# Reading a nanobody interface on an Hpt domain

The surface this nanobody covers is mostly helical. It mixes nonpolar side chains, including methionines and valines, with charged and polar ones, and takes in a short loop bearing a phenylalanine. The target is an Hpt domain from Eubacterium.

Target sequence: MDSRYGMLKDVGIDIIELTDNMGFDDKMIEYVFKAFLKDENFEKLCKSIECKDYETAFFAAHTLKGVLSNLAIKNLQLICSDIVEKLRHKDYDNIDCEFKEFCNMYNEIRDTIMEVYDE

Starting nanobody: EVQLVESGGGVVQPGGSLRLSCAASGSISGYRINAWYRQAPGKQRELVALIDFNGITVSADSVKGRFTISRVNAKDTVYLQMNSLRPEDTALYYCYMTQNRGDIFSYYWGQGTLVTVSS

Computed backbone of the complex, before any changes:
């Protein structure tokens, strides 16, 4: 097993899902995570929540949920999905705590991917 | 379910250009990742470039600056613009697509289009 996959697994990336169910080879995994490092939807989500632009926040969160599902980041995807539903139902007063948890987990995962794949 | 058909391969001189097309048909929905792979005689199939569902692209170092992947979602078509072609680019080029429709992940391969770079 690639030692890089150990680091990814430790932050909640389901490597077996990527390889066995999704059929990704090692280079596809590398390239999709490199694309993830360029994704701007997390920054858009954070800025839009701060500015109370909840229409933009919904779009960014919904897009990010799709990104996370395609990378098998299941625990972060679950939190993102709940945030999407709160935004969909305009439940704006009840998202702050969960959003802080989401940001902490997102940053940890992004930093790990950067350590593994960014040059 | 989904069928991928490549076109645009052929014989070209070193330094020339080709544009490969991959047309997708069938039940196309959800989040998609598109990619081009190639397989030269006697070598393993290798990932050349991908474009994620947000339009973010990643390509192999060996083709950076020369090959560009693009997608026109309205036509369900993915392109690979190949410039400054070299003899080592000679290969069978395959398009690849994933499709994520919530709980269902699927992936598809085309049959390939041959690119030959020779004098």
């Amino acid at each position: 097993m690639d030692s890089r996959y150990g680091m990814l697994k430790d932050v909640g990336i389901d490597i077996i899902e990527l390889t066995d169910n999704m059929g990704f080879d090692d280079k596809m995994i590398e390239y999709v995570f490199k694309a993830f490092l360029k994704d701007e939807n997390f920054e858009k989500l954070c800025k839009s929540i701060e500015c109370k632009d909840y229409e933009t926040a919904f779009f960014a969160a919904h897009t990010l949920k799709g990104v996370l599902s395609n990378l098998a980041i299941k625990n972060l995807q679950l939190i993102c999905s709940d945030i999407v539903e709160k935004l969909r139902h305009k439940d704006y007063d009840n998202i702050d705590c969960e959003f802080k948890e989401f940001c902490n987990m997102y940053n940890e995962i992004r930093d790990t991917i950067m350590e593994v794949y960014d040059e | 379910e989904v069928q991928l058909v490549e076109s645009g391969g052929g014989v070209v001189q070193p330094g020339g250009s080709l544009r490969l097309s991959c047309a997708a048909s069938g039940s196309i929905s959800g989040y998609r990742i598109n990619a081009w792979y190639r397989q030269a005689p006697g070598k393993q199939r290798e990932l050349v470039a991908l474009i994620d569902f947000n339009g973010i692209t990643v390509s192999a170092d060996s083709v950076k600056g020369r090959f560009t992947i693009s997608r026109v979602n309205a036509k369900d078509t993915v392109y690979l613009q190949m410039n400054s072609l070299r003899p080592e680019d000679t290969a069978l080029y395959y398009c690849y697509m994933t499709q994520n429709r919530g709980d269902i992940f699927s992936y598809y391969w085309g049959q390939g289009t041959l690119v030959t770079v020779s004098s």

Residues are numbered sequentially along each chain, not by an antibody scheme. All structures and effects here come from comparing computer predictions, and none is measured. Each variant is made from, and compared with, the best design so far, called the parent.

## 1. Positions 53 and 58

Lysine in place of Phe53, with leucine in place of Val58, ranks far worse. In the parent's CDR2, Phe53 rests on target Gly66, Val67 and Asn70, and Val58 on target Tyr31, Lys34 and Ala35. The variant has no reliable pose. A charge may suit the ring's site poorly, but either mutation could be responsible.

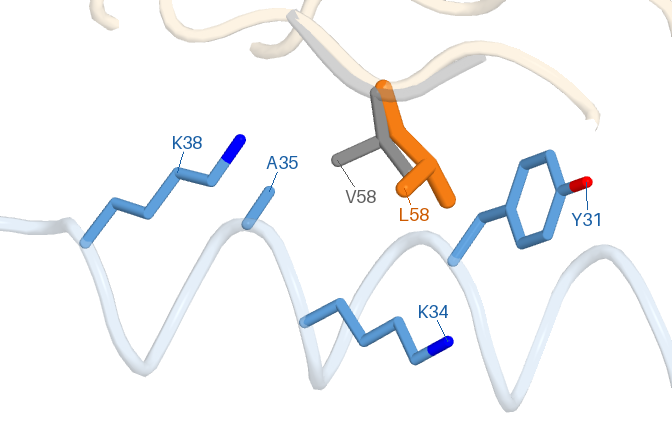
Leucine in place of Val58, laid onto the parent's pose near target Tyr31, Lys34 and Ala35, with the old side chain gray, the new orange and target residues blue. These views use one predicted model apiece and draw its polar contacts as dashes; the text follows the consensus of the predictions, so the two can differ.

## 2. Positions 105 and 107

Tyrosine in place of Phe105 and glutamine in place of Tyr107 come out ahead in the prediction. Both original CDR3 rings lie against target Met22. Tyr105 keeps that contact, adds target Asn21 and hydrogen-bonds to target Glu17, while Gln107 bonds to the Met22 backbone. This edge seems to reward polar groups, though the credit cannot be divided. The variant becomes the parent.

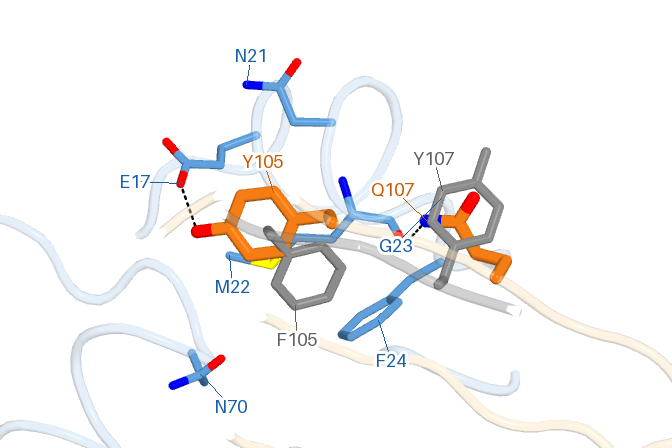
Tyrosine in place of Phe105 and glutamine in place of Tyr107, near target Glu17, Asn21 and Met22.

## 3. Positions 96 and 105

With arginine in place of Tyr96 and glycine in place of Tyr105, the design falls far behind in the prediction. In CDR3, Arg96 retains tyrosine's contact with target Met28 and bonds to the backbone of target Gly23. Gly105, however, loses the bond to target Glu17 and only grazes Asn21 and Met22. The missing ring is a plausible cause, although arginine may contribute.

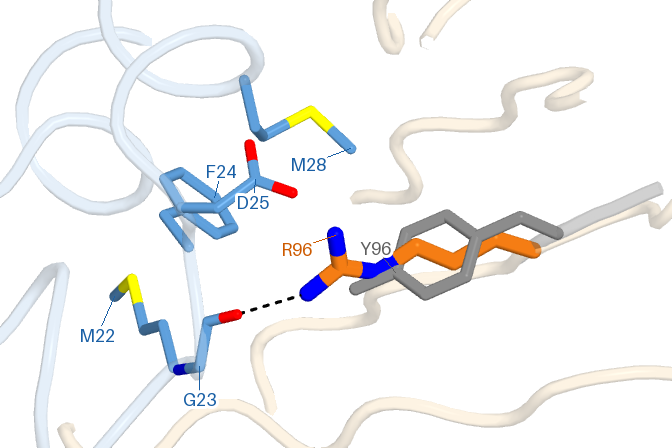
Arginine in place of Tyr96, near target Gly23 and Met28.

## 4. Position 100

Tyrosine in place of Asn100 is predicted to diminish binding. The CDR3 asparagine hydrogen-bonds to target Asn70, whereas tyrosine finds no lasting contact. Binder Tyr31 also loses its hold on target Gly66 and Asn70. A compact amide probably fits here where a bulky ring cannot.

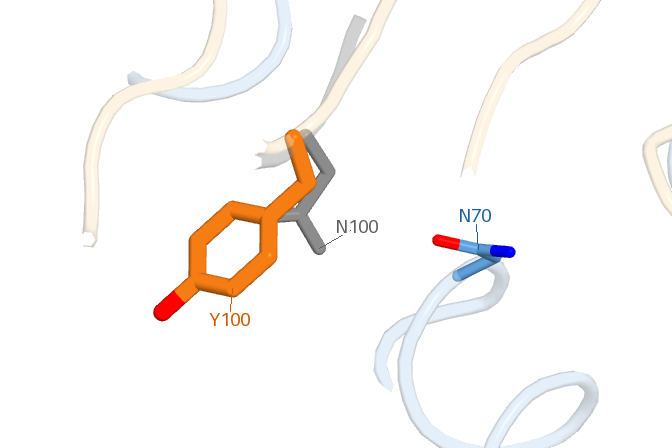
Tyrosine in place of Asn100, with target Asn70.

## 5. Positions 32 and 98

The design ranks better with isoleucine in place of Arg32 and leucine in place of Thr98. In CDR1, Arg32 has no stable contact, and isoleucine merely brushes target Asn70. In CDR3, leucine meets target Phe24 as threonine does, but offers the ring more nonpolar surface. Binder Tyr31 also gains a backbone hydrogen bond to Asn70. Either mutation may be helping, and both are carried forward.

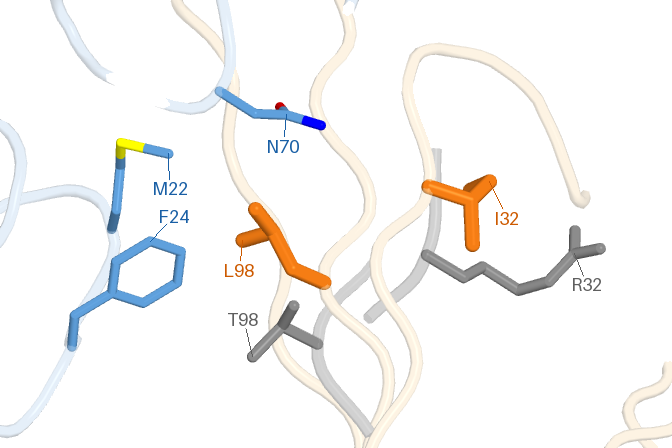
Leucine in place of Thr98 and isoleucine in place of Arg32, near target Phe24 and Asn70.

## 6. Position 103

Glycine in place of Asp103 comes out behind in the prediction. This CDR3 aspartate forms a salt bridge with target Lys74, while sitting near the like charge of target Glu17. Glycine removes both interactions, and binder Tyr31 loses contacts too. The bridge appears to outweigh the repulsion, though a more flexible loop could also be costly.

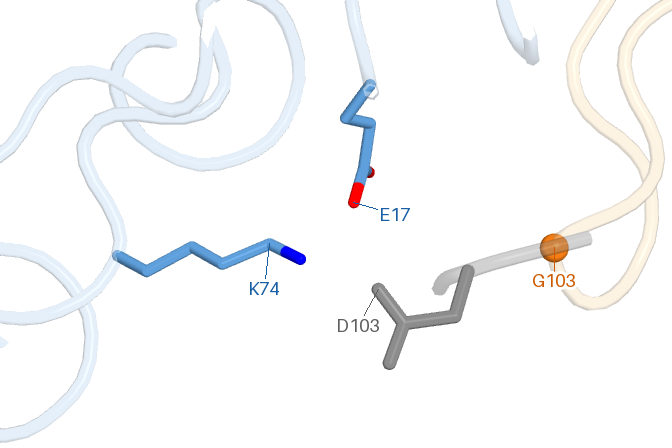
Glycine in place of Asp103, with target Glu17 and Lys74.

## 7. Position 58

Glutamate in place of Val58 leaves the ranking about level. Like valine, it lies against target Tyr31 and Lys34, but it trades contact with target Ala35 for a salt bridge to Lys38. The gain and loss may cancel, so a new salt bridge need not mean an improvement. The parent keeps valine.

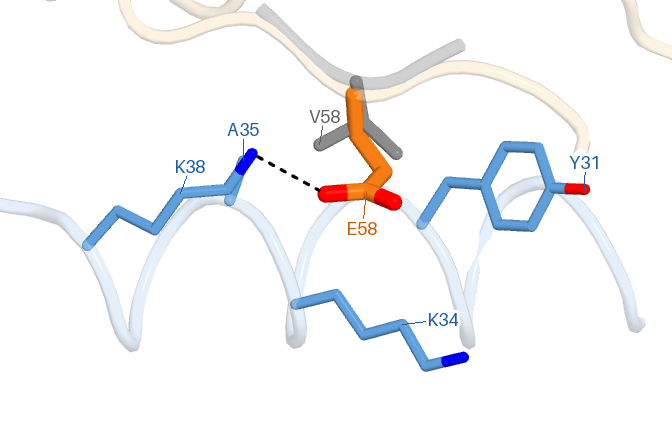
Glutamate in place of Val58, among target Tyr31, Lys34, Ala35 and Lys38.

## 8. Positions 56 and 58

Valine in place of Ile56, combined with glutamate in place of Val58, ranks worse. Glu58 again pairs with target Lys38, and Val56 touches target Ala35 and Lys38 just as isoleucine does. Since glutamate alone is neutral, suspicion falls on the shorter CDR2 side chain at 56, at least in this pairing. It may cover the same residues less snugly.

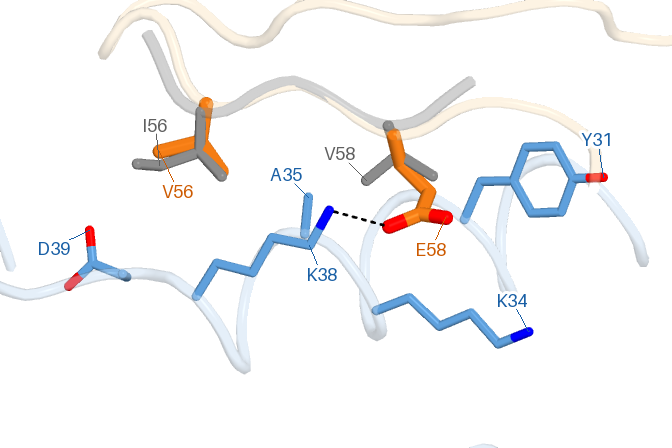
Glutamate in place of Val58 and valine in place of Ile56, near target Lys34, Ala35 and Lys38.

## 9. Position 98

Putting valine in place of Leu98 is predicted to diminish binding. Both touch target Phe24, but with valine the hydrogen bonds from binder Tyr31 to target Asn70 and from binder Asn100 to target Ser69 disappear. Valine is shaped like the original threonine, which suggests that leucine's reach matters as well as its nonpolar character.

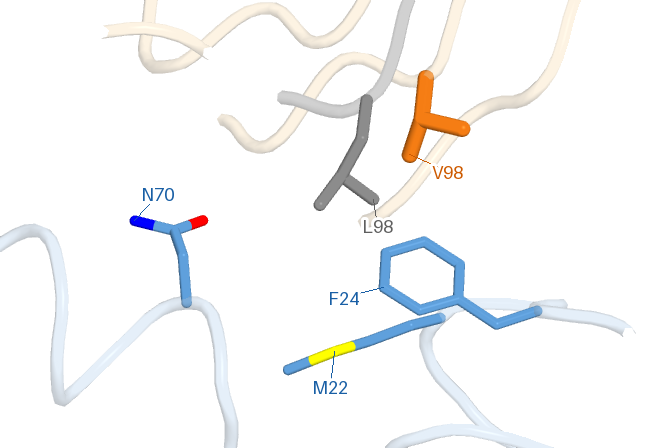
Valine in place of Leu98, near target Met22 and Phe24.

## 10. Positions 33 and 104

Valine in place of Ile33 and glutamate in place of Ile104 make little difference to the prediction. Val33 preserves CDR1's contact with target Asn70, and neither residue at CDR3 position 104 steadily engages the target. The interface is scarcely disturbed, and the parent stays.

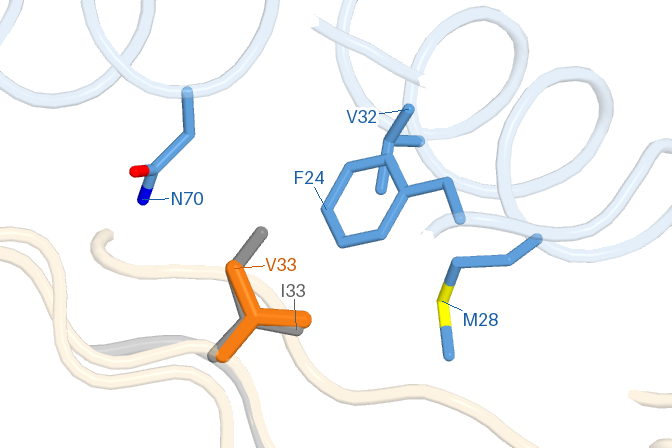
Valine in place of Ile33, with target Phe24, Met28, Val32 and Asn70.

## 11. Positions 33 and 58

Pairing valine in place of Ile33 with glutamate in place of Val58 ranks far worse. The nanobody adopts a different pose: position 33 moves from target Asn70 to Met28 and Tyr31, and position 58 leaves its helical site to pair with target Lys27. Each mutation is tolerated in another variant, so their effects apparently do not simply add. The contacts do not reveal why the pose changes.

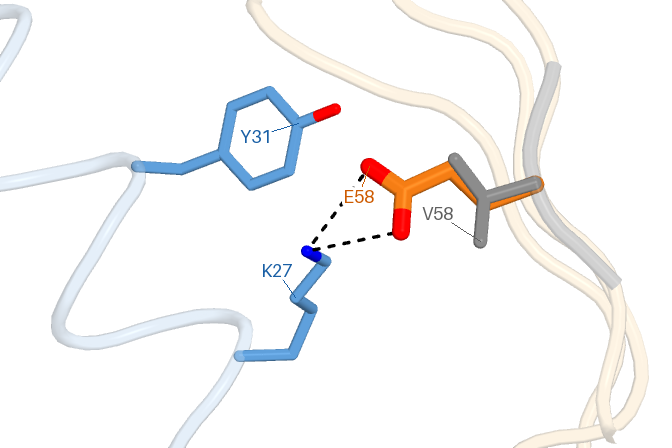
Glutamate in place of Val58, with the parent laid onto the new pose, near target Lys27 and Tyr31.

## 12. Positions 31 and 53

Phenylalanine in place of Tyr31 and aspartate in place of Phe53 come out far behind in the prediction. The CDR1 tyrosine contacts target Gly66, Ser69 and Asn70, and phenylalanine keeps none of these. Asp53 gives up the ring's contact with Gly66 and hardly reaches Asn70. Glycine leaves a flat patch on a helix that a small charged group probably covers poorly, but neither mutation is tested alone.

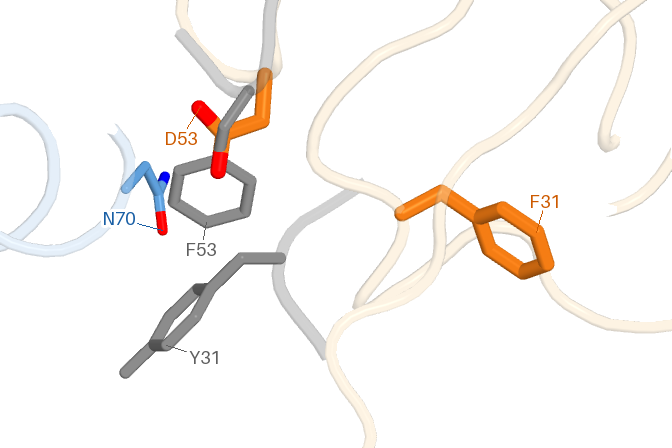
Phenylalanine in place of Tyr31 and aspartate in place of Phe53, with the parent laid onto the new pose, near target Asn70.

## 13. Position 52

Threonine in place of Asp52 is predicted to boost binding. The CDR2 aspartate rests on target Ala35, close to the negative charge of target Asp39. Neutral threonine makes only faint contact with Ala35, so relief from repulsion is the likely benefit. Neighboring binder Phe53 also gains contact with target Val67. This variant is the new parent.

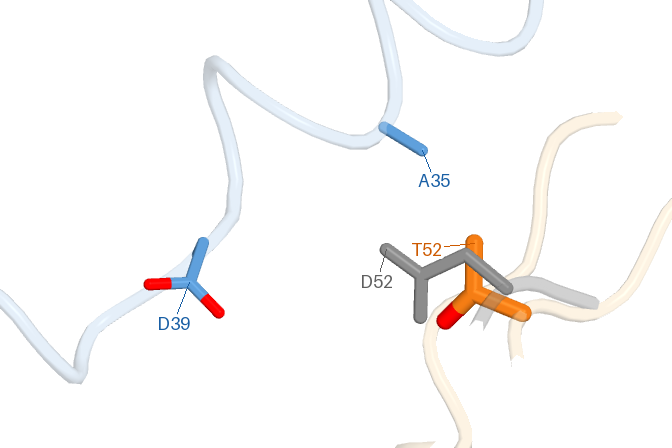
Threonine in place of Asp52, near target Ala35 and Asp39.

## 14. Positions 50 and 54

With phenylalanine in place of Leu50 and tryptophan in place of Asn54, the design ranks far worse. In CDR2, Phe50 adds target Met28 and Ala35 to leucine's partners, Tyr31 and Val32. Trp54 reaches target Val67 and Leu71 but loses asparagine's hydrogen bond to Asp39. Meanwhile binder Tyr31 and Ile33 lose contacts, suggesting that the added bulk pushes CDR1 out of position.

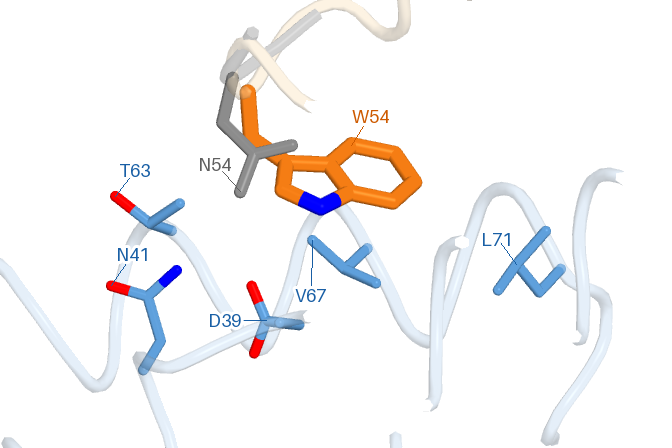
Tryptophan in place of Asn54, among target Asp39, Thr63, Val67 and Leu71.

## 15. Positions 50 and 53

Lysine in place of Leu50 and tryptophan in place of Phe53 are predicted to diminish binding sharply. The pose shifts, and Lys50 abandons target Tyr31 and Val32 for Met28 and the Gly23 backbone. Trp53 lies on target Asn70 and Leu71, away from phenylalanine's site on Thr63, Gly66 and Val67. A charge on a nonpolar patch, an oversized ring, or both could be the cause.

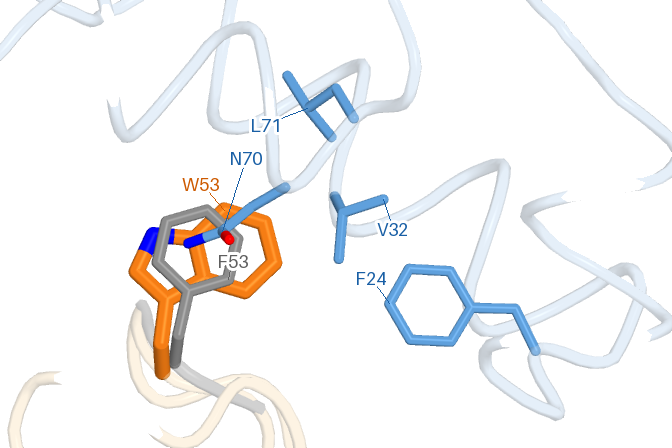
Tryptophan in place of Phe53, with the parent laid onto the new pose, near target Asn70 and Leu71.

## 16. Position 96

Glutamate in place of Tyr96 ranks about the same as the parent. It largely gives up tyrosine's contact with target Met28, but binder Leu98 now touches that methionine and may compensate. The ring at 96 thus seems dispensable, although the change is not carried forward.

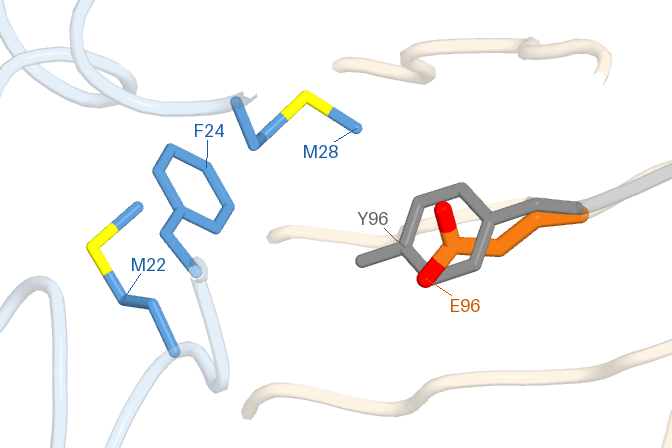
Glutamate in place of Tyr96, near target Phe24 and Met28.

## 17. Position 50

Predicted binding is essentially unchanged by isoleucine in place of Leu50. Isoleucine keeps the contacts with target Tyr31 and Val32 and adds Met28, while binder Phe53 loses some of its own. A nonpolar side chain of the same size seems to serve equally well, and leucine stays.

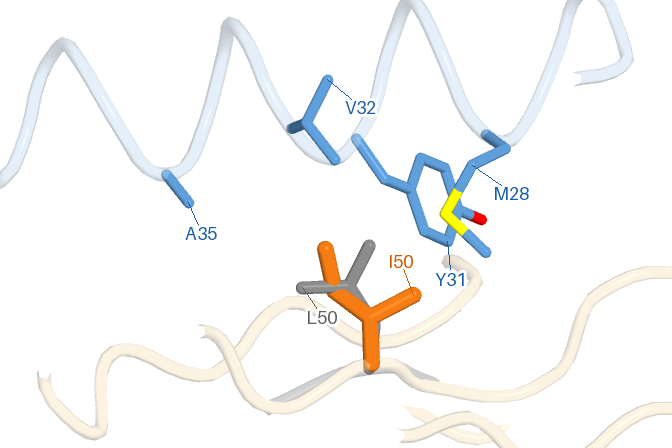
Isoleucine in place of Leu50, among target Met28, Tyr31 and Val32.

## 18. Positions 31 and 54

Glutamine in place of both Tyr31 and Asn54 comes out level in the prediction. Gln31 still touches target Gly66, though no longer Ser69 or Asn70. Gln54 loses target Thr63 but preserves the hydrogen bond to Asp39. A ring is apparently not required at 31, and either amide can serve at 54. The parent is retained.

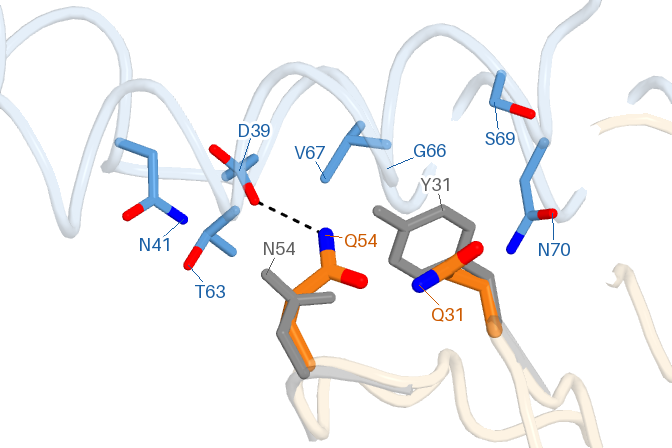
Glutamine in place of Asn54 and of Tyr31, near target Asp39, Gly66 and Asn70.

## What this target wants from a binder

The best design overall is variant 13, which carries Ile32, Thr52, Leu98, Tyr105 and Gln107. It ranks far better than the starting nanobody, and its interface is predicted with confidence.

Final sequence: EVQLVESGGGVVQPGGSLRLSCAASGSISGYIINAWYRQAPGKQRELVALITFNGITVSADSVKGRFTISRVNAKDTVYLQMNSLRPEDTALYYCYMLQNRGDIYSQYWGQGTLVTVSS

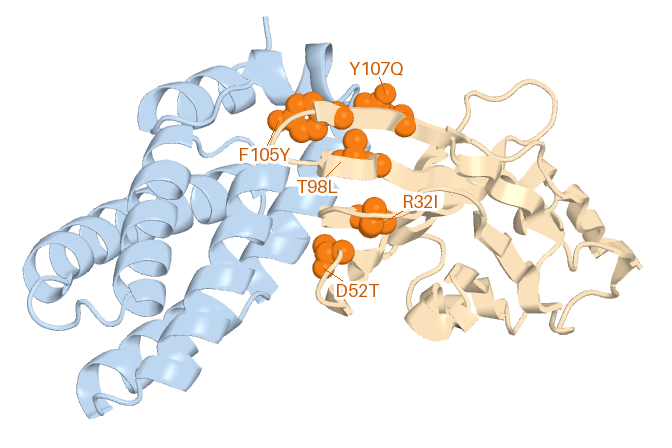
The final complex, with the target pale blue, the binder pale orange and side chains that differ from the start as orange spheres.

The predictions favor a nonpolar center with closely fitted side chains. Binder position 50 suits leucine or isoleucine against target Tyr31 and Val32, position 56 isoleucine against Ala35, and position 98 leucine against Phe24. Binder Phe53, over target Gly66 and Val67, looks worth keeping: every variant replacing it ranks far worse, though each has a second mutation. Framework Tyr37 and Leu47 also cover target Met28, but are never varied.

Around that center, the predictions favor polar partners: an amide at binder position 54 for target Asp39, Asn100 for target Ser69 and Asn70, and Asp103 for target Lys74. Binder Tyr105 and Gln107 together suit the edge from target Glu17 to Met22. Positions 31, 96 and 104 appear more permissive.

The predictions argue against a negative charge at binder position 52, a bulky ring at 100, glycine at 103, and added bulk at 50 and 54 together. They also warn against assuming that separately tolerated mutations, such as valine at 33 and glutamate at 58, will be tolerated in combination.